Substitutions in an antibody Fv directed at a cupin barrel protein

The target was a Cupin 2 conserved barrel domain protein: MFYKGEDEGYRQPLAGISQKTLVYGKESLLTEFRLSRGSHLPQHSHPQEQTGYMVSGRMLLSIGSEEFEAERGDSWCIPGGVEHGALILEDSVAVEIFSPIRTDYIP

The starting binder was an antibody Fv: VH: EVQLVQSGAEVKKPGSSVKVSCKASGYTFTSHSIHWVRQAPGQGLEWIGEILIGFNYVKYNQKFKDRATLTVDKSTSTAYMELSSLRSEDTAVYYCARNESSFDSYYIAVWGQGTLVTVSS VL: DIQMTQSPSSVSASVGDRVTITCKASQSIDDFLAWYQQKPGKSPKLLIYKASILYSGVPSRFSDSGSGTDFTLTISSLQPEDFATYFCQQLGDVPYTFGGGTKVEIK

Computed backbone of the complex, before any changes:
């Protein structure tokens, strides 16, 4: 299934964190995050593996006990069950893939 | 069991400083933030700031930024709030509290018992 | 700063009464609102978060409605243990401001 880019359909699960599931199939789900400067994602974990790509902006990404500064062009993999979080340093856009799919992210 | 245990009551003179401690137990200290909130006698609650321990980063209420300092000691799982240049209007009960979150929620459920700081001349 | 206007400042009520408390935010905070109960000499206790979700162990007589700027806490049938002061708090933007409080007293 093909989808055109739209500015509608975002939800705000946390303050300053907007999220939209762009597309999903049986095995994977692709989502986009629009992240406001000064917001943060508290530490959390989930069983799904998470891969991501920084479209624009800048954030501190915590994965397990390590911390990385992510900028445009950077990518990451967070294995399932690993605790992670983020501090948003500049207004940012990131895309992330979850496998298996996050059923709580299905619109 | 998640617990936050604060230091005891303090009596201070105007112009001095106070440092309130908040000992955390029952969870991974660096995986959460700590909020500090105060309540003057007979009054409402006022948010001072939040320390994101894993990021060593503090969000301050601008009202307090020049006088309040939030720190932690990771080795003892203890958070500290220091308030300098005390005035009589700083007389209050000071609380620490821990965030809790899920995939789409953020809330503050675990509170310390409070620390009364009295500023008198 | 987002101002939280809470009303009424006090309510005289009897056991069994329905009590309604409102909070109004000076700008939209979506659903990033929490309600607390506080008894004299005690720390606040969380009742409701994200403007609608009952915290674990909180009786179902407590409920909230609203989003954006206008929020209402309802106690459907007041019990003796509900005589306390109630506060709202917005968690949409720093500083995370509280409402002025509503004292619920025995009539």

The site included a target loop from Arg11 to Ala15, a strand and loop running from Gly38 through His40 and Pro42 to His46, and a strand surface bearing Leu60, Ala86 and Leu87. Arg102 and the helical Tyr105 also belonged to it. Binder residues are marked HC or LC for the heavy or light chain and numbered sequentially along each; unmarked residues are the target's. All structures, and all judgments of whether binding rose, fell or held, came from computation rather than measurement.

Round 1 put asparagine in place of both HC Ser102, which had no steady target contact, and LC Asp30, which hydrogen-bonded to Gln12. Predicted binding was improved, and this became the running best. HC Asn102 found no steady partner either, and LC Asn30 only grazed Gln12. Elsewhere, HC Asp104 gained a salt bridge to Arg11, while HC Phe103 lost contact with the target's Asp104. The benefit may have come indirectly, through a resettling of CDR-H3.

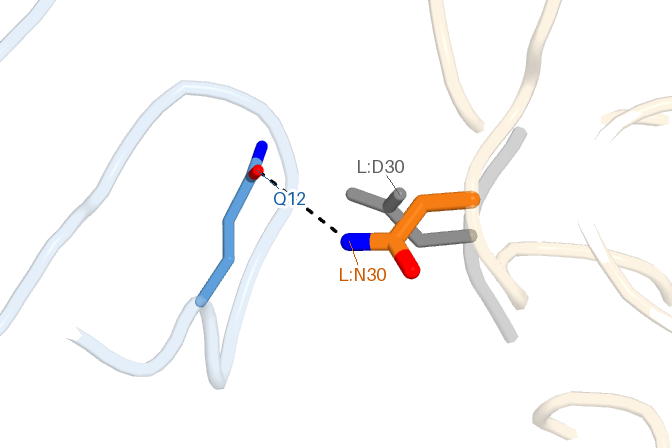
Asparagine in place of LC Asp30 near Gln12, with the old side chain gray, the new one orange and the target blue. These views use one predicted model apiece and draw its polar contacts as dashes; the text follows the consensus of the predictions, so the two can differ.

Round 2 tried aspartate in place of HC Ser31, which lay against Gln43, and isoleucine in place of HC Phe103, which contacted Pro13, Phe33, Leu41 and Tyr105. The variant came out behind the running best in the prediction. HC Asp31 kept the Gln43 contact but sat close to Glu83, and HC Ile103 traded the ring's partners for His44. Repulsion between the carboxylates was a plausible cost, though the isoleucine could also have contributed.

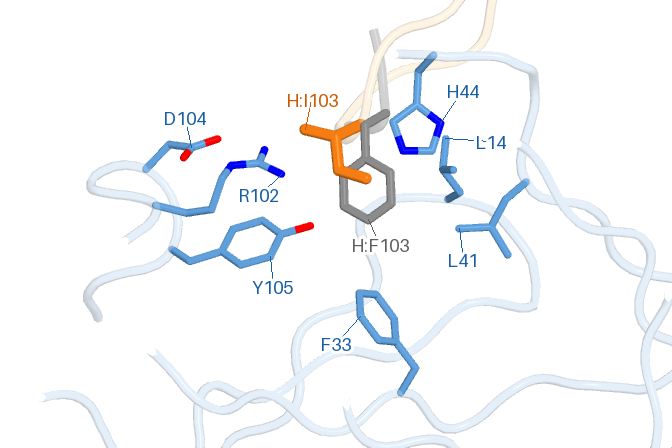
Isoleucine in place of HC Phe103, with target residues including Phe33, Leu41, His44 and Tyr105.

Round 3 again put aspartate in place of HC Ser31, beside Gln43, now with serine in place of HC Asp104, which formed the salt bridge to Arg11 and rested on Pro13. Predicted binding was greatly reduced. The complex could not be modelled reliably, leaving no new contacts to read. Removing a favorable charge pair while adding an acid near Glu83 may have compounded two penalties.

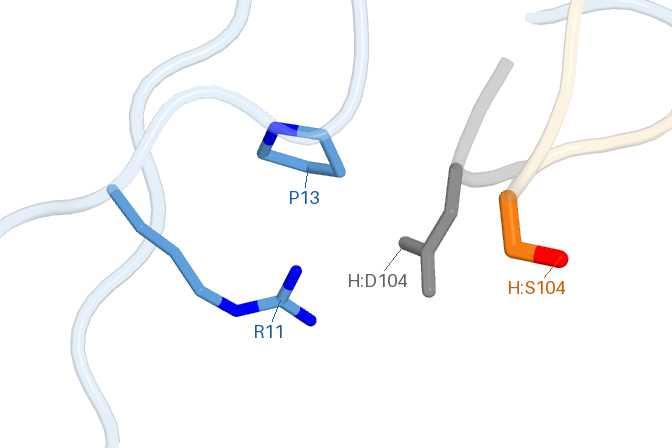
Serine in place of HC Asp104, shown with Arg11 and Pro13.

In round 4, aspartate went in place of HC Phe103, whose ring met Pro13, Phe33, Leu41 and Tyr105, and asparagine in place of LC Gly92, which brushed Ala15. The pair outperformed the running best in silico and was carried forward. HC Asp103 lay against His44 and formed a salt bridge with Arg102, while LC Asn92 made only light contact with Gln12 and Ala15. The new charge pair seemed the likelier source of the gain, although neither substitution was tested alone.

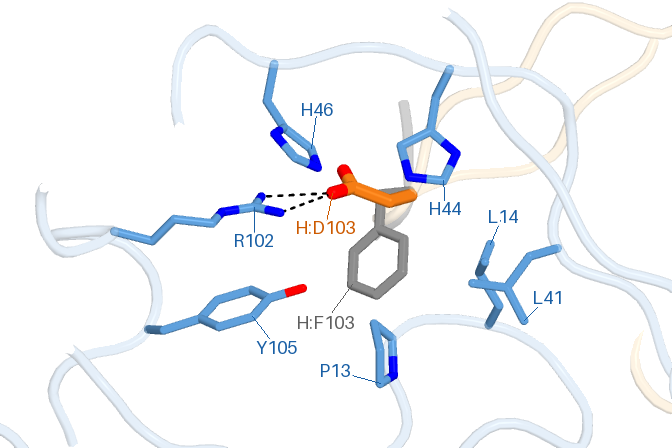
Aspartate in place of HC Phe103, with target residues including Pro13, His44, Arg102 and Tyr105.

Round 5 placed methionine in place of HC Phe55, which covered Leu60, Ser62, Glu67, Ala86 and Leu87, and phenylalanine in place of HC Lys59, which hydrogen-bonded to His40 and the Gly38 backbone. Predicted binding was reduced. The methionine kept the hydrophobic partners but lost Ser62 and Glu67, and HC Phe59 leaned on Gly38 and Leu87 with no means of replacing the lysine's hydrogen bonds. A new hydrogen bond from HC Ser31 to Glu83 apparently did not cover these losses.

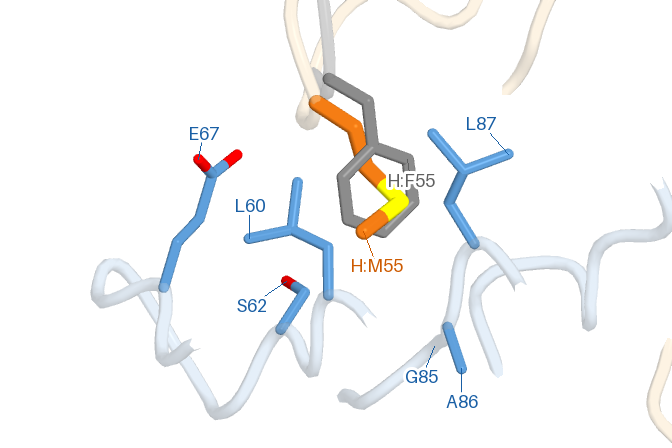
Methionine in place of HC Phe55, shown with Leu60, Ser62, Glu67, Gly85, Ala86 and Leu87.

Round 6 combined asparagine in place of HC Tyr57, which rested on Leu87, with glycine in place of HC Asn102, which skimmed Leu14, Pro42 and His44. This design underperformed in silico. HC Asn57 still reached Leu87, and the glycine stayed marginally in touch with Leu14 and Pro42. The contacts explained little, but a small amide may cover a leucine less well than a ring does, or glycine may have loosened the loop at this point.

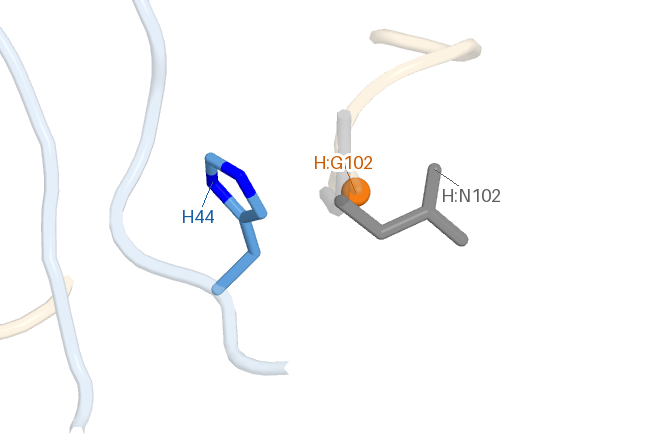
Glycine in place of HC Asn102, shown with His44.

Round 7 introduced aspartate in place of HC Gly54 and tyrosine in place of HC Asn99, which had only glancing contacts with Glu67 and Pro42, respectively. The variant came out far behind in the prediction. HC Asp54 hydrogen-bonded to His40 and Gln43, while HC Tyr99 just reached Leu14. However, His40 lost its contacts with HC Lys59 and HC Tyr106, HC Asp103 left His44, and both HC Asp103 and HC Asp104 now lay near the target's Asp104. The new hydrogen bonds seemed to come at the price of a disturbed interface and charge repulsion.

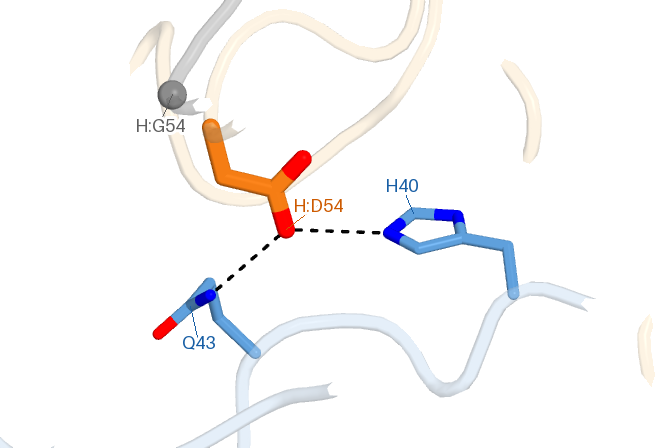
Aspartate in place of HC Gly54, shown with His40 and Gln43.

Round 8 put asparagine in place of HC Leu52, which sat against His40, and tyrosine in place of HC Phe55, on the patch around Leu60, Ala86 and Leu87. Predicted binding was sharply reduced, and no dependable bound arrangement emerged. Both substitutions added polar groups where nonpolar side chains had met the target, so the cost of burying them was a possible cause.

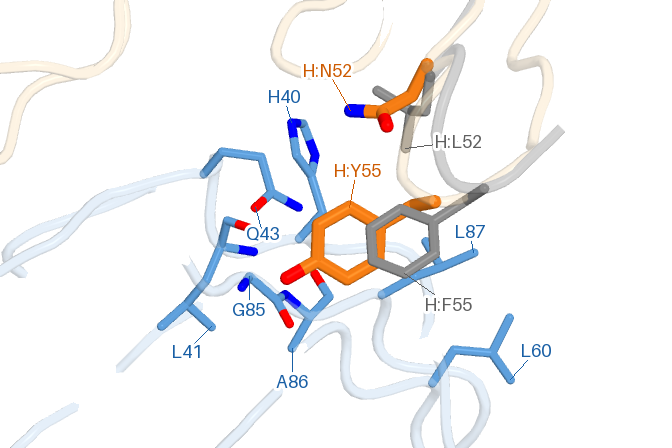
Tyrosine in place of HC Phe55 and asparagine in place of HC Leu52, laid onto the earlier design's pose, with target residues including His40, Leu60 and Leu87.

Round 9 tried serine in place of HC Asn99, which grazed Pro42, and glycine in place of HC Ser101, which sat more firmly against the same proline. This variant came out ahead in the prediction and became the running best. HC Ser99 had no steady target contact, and HC Gly101 only brushed Pro42 and Gln43. Direct contacts did not account for the gain; perhaps the smaller residues let CDR-H3 settle with less strain.

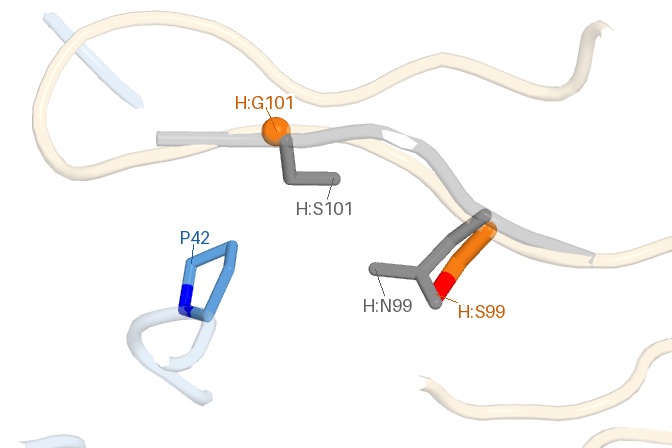
Glycine in place of HC Ser101 and serine in place of HC Asn99, shown with Pro42.

In round 10, tyrosine went in place of HC Ser31, against Gln43, and serine in place of HC Asn102, at the fringe of Leu14, Pro42 and His44. Predicted binding was essentially unchanged, and the running best stood. The tyrosine contacted both Gln43 and Glu83, and the serine kept the asparagine's light contacts. Unless opposing effects cancelled, the asparagine acquired in round 1 mattered little by this stage.

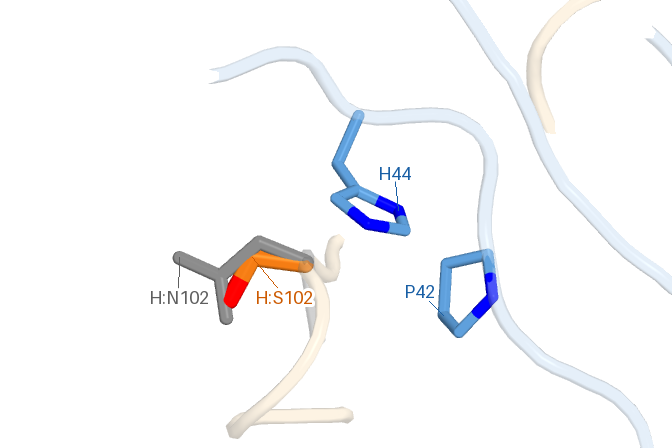
Serine in place of HC Asn102, shown with Pro42 and His44.

Round 11 paired tyrosine in place of HC Glu50, which just reached His40, with serine in place of HC Lys59, the hydrogen-bond partner of Gly38 and His40. The pair underperformed in silico. HC Tyr50 settled against His40, but HC Ser59 made no lasting contact. As in round 5, losing the lysine's hydrogen bonds was a likely cost, serine being probably too short to make them.

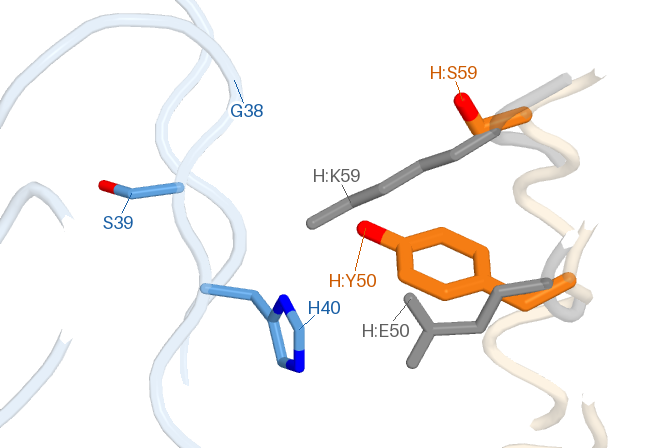
Serine in place of HC Lys59 and tyrosine in place of HC Glu50, shown with Gly38, Ser39 and His40.

Round 12 put tryptophan in place of HC Asn102, which lightly touched Leu14, Pro42 and His44, and phenylalanine in place of HC Ser105, which skimmed Pro13, Leu14 and Pro42. The design came out about level in the prediction and was not kept. The tryptophan lay against His44 and Ser45, HC Phe105 remained as peripheral as the serine, and HC Phe55 added a contact with Gly85. There appeared to be room for bulk here, but little reward for it.

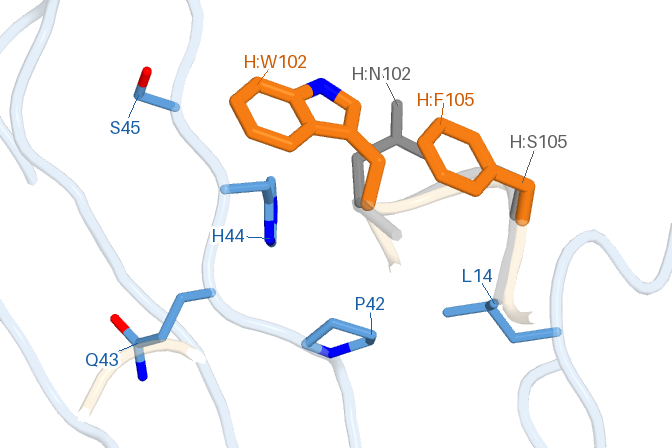
Tryptophan in place of HC Asn102 and phenylalanine in place of HC Ser105, shown with Leu14, Pro42, Gln43, His44 and Ser45.

Round 13 tested methionine in place of HC Ser105, loosely beside Pro13, Leu14 and Pro42, and serine in place of LC Asn30, which grazed Gln12. With predicted binding about unchanged, the running best stayed. Both new residues made the same faint contacts as the old ones, suggesting that neither position bore much of the load.

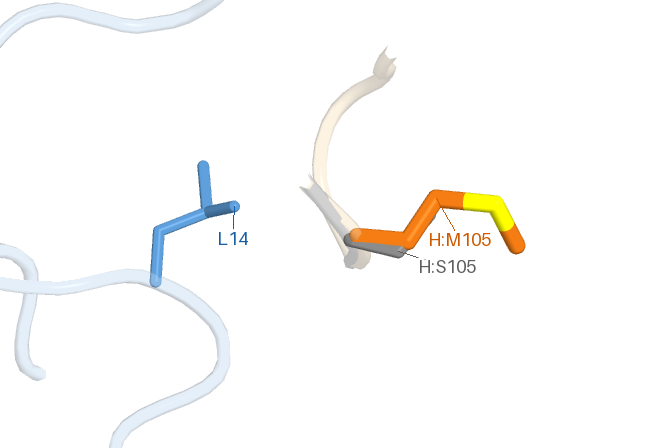
Methionine in place of HC Ser105, shown with Leu14.

Round 14 brought glycine in place of HC Tyr57, on Leu87, and glutamine in place of HC Tyr106, which lay across His40 and Pro42. Predicted binding was reduced. The glycine had no steady partner, and HC Phe55 lost Glu67, although HC Gln106 kept Pro42 and hydrogen-bonded to His40. A hydrogen bond was probably poor compensation for the surface that the two rings had supplied.

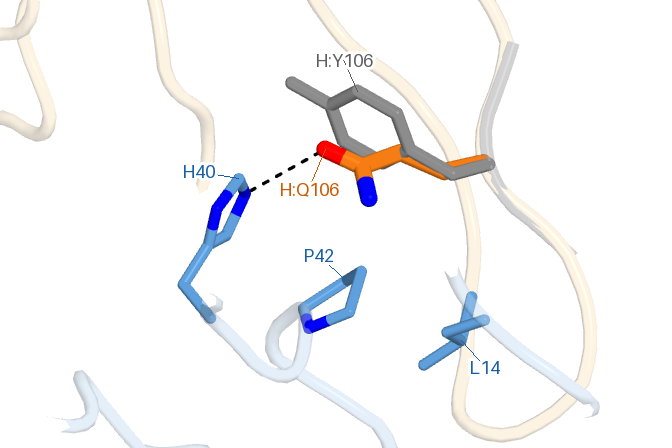
Glutamine in place of HC Tyr106, shown with Leu14, His40 and Pro42.

In round 15, asparagine went in place of HC Lys59, which hydrogen-bonded to Gly38 and His40, and glutamine in place of HC Gly101, which brushed Pro42 and Gln43. The variant came out behind in the prediction. HC Gln101 rested on Pro42 and hydrogen-bonded to the Gln43 backbone, but HC Asn59 held no steady contact. The missing lysine was again the likely liability, though giving up the glycine may also have mattered.

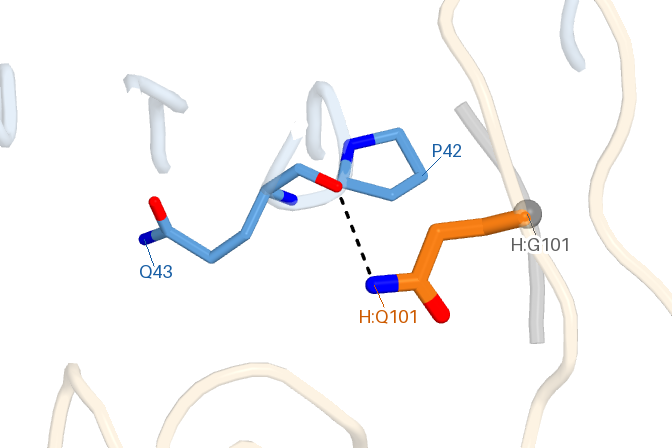
Glutamine in place of HC Gly101, shown with Pro42 and Gln43.

Round 16 tried glutamine in place of HC Ser31, against Gln43, and tyrosine in place of HC Ser105, at the edge of Pro13, Leu14 and Pro42. It roughly matched the running best in silico and was not adopted. HC Gln31 preserved the Gln43 contact, and HC Tyr105 only grazed Leu14. Both positions again seemed tolerant of larger neutral side chains.

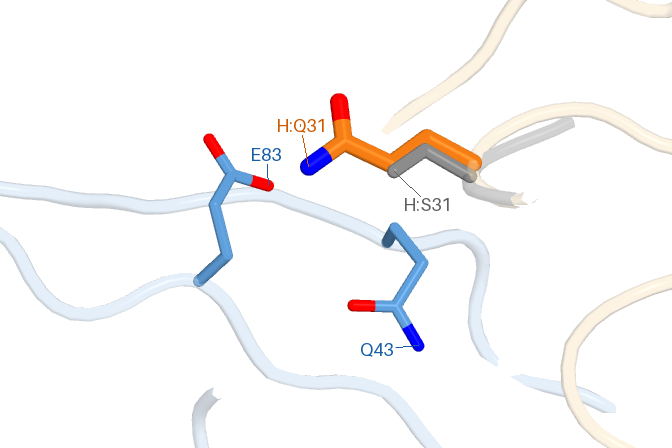
Glutamine in place of HC Ser31, shown with Gln43 and Glu83.

Round 17 put asparagine in place of HC Asp103, which contacted His44 and paired with Arg102, and aspartate in place of HC Tyr106, on His40 and Pro42. Predicted binding was reduced. HC Asn103 kept His44 but exchanged the salt bridge for a hydrogen bond to the target's Tyr105, while HC Asp106 touched Pro42 and hydrogen-bonded to His40. The lost charge pair, the lost ring or both could have been responsible.

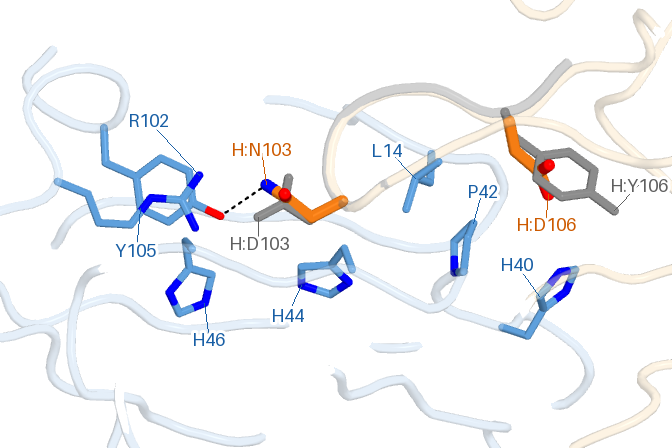
Asparagine in place of HC Asp103 and aspartate in place of HC Tyr106, with target residues including His40, Pro42, His44, Arg102 and Tyr105.

The best design overall was the one from round 9: VH: EVQLVQSGAEVKKPGSSVKVSCKASGYTFTSHSIHWVRQAPGQGLEWIGEILIGFNYVKYNQKFKDRATLTVDKSTSTAYMELSSLRSEDTAVYYCARSEGNDDSYYIAVWGQGTLVTVSS VL: DIQMTQSPSSVSASVGDRVTITCKASQSINDFLAWYQQKPGKSPKLLIYKASILYSGVPSRFSDSGSGTDFTLTISSLQPEDFATYFCQQLNDVPYTFGGGTKVEIK

It carried HC Asn102 and LC Asn30 from round 1, HC Asp103 and LC Asn92 from round 4, and HC Ser99 and HC Gly101 from round 9. Its predicted binding was greatly improved over the start, and its interface was modelled with confidence.

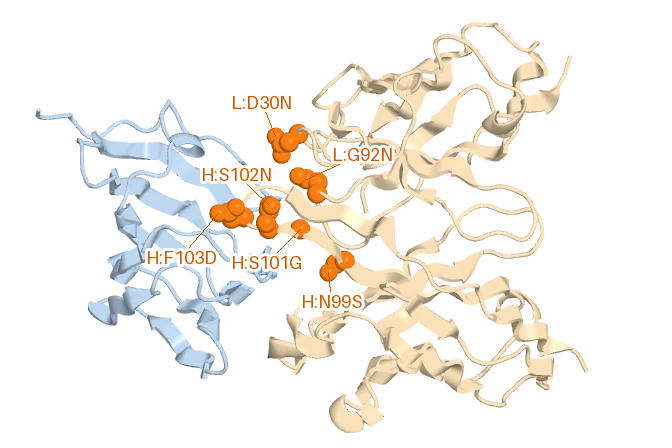
The whole final complex, with the target pale blue, the binder pale orange and the side chains that differ from the start as orange spheres.

Against this target, the predictions favored aromatic side chains at HC 55 and HC 57 over the hydrophobic patch around Leu87, leucine at HC 52 against His40, and tyrosine at HC 106 across His40 and Pro42. They also favored lysine at HC 59, reaching His40 and the Gly38 backbone, an acid at HC 103 facing Arg102, and small residues at HC 99 and HC 101. Because substitutions came in pairs, these preferences remain inferences, with the lysine among the best supported. LC Phe32 and LC Lys50 held the loop around Pro13 but were never varied.

Extra neutral bulk at HC 31, HC 102 and HC 105 was tolerated without predicted gain. The predictions argued against variants with an acid at HC 31, near Glu83, and those that gave up HC Asp104, combined an acid at HC 54 with a ring at HC 99, or traded the nonpolar contacts on His40 and Leu87 for polar ones.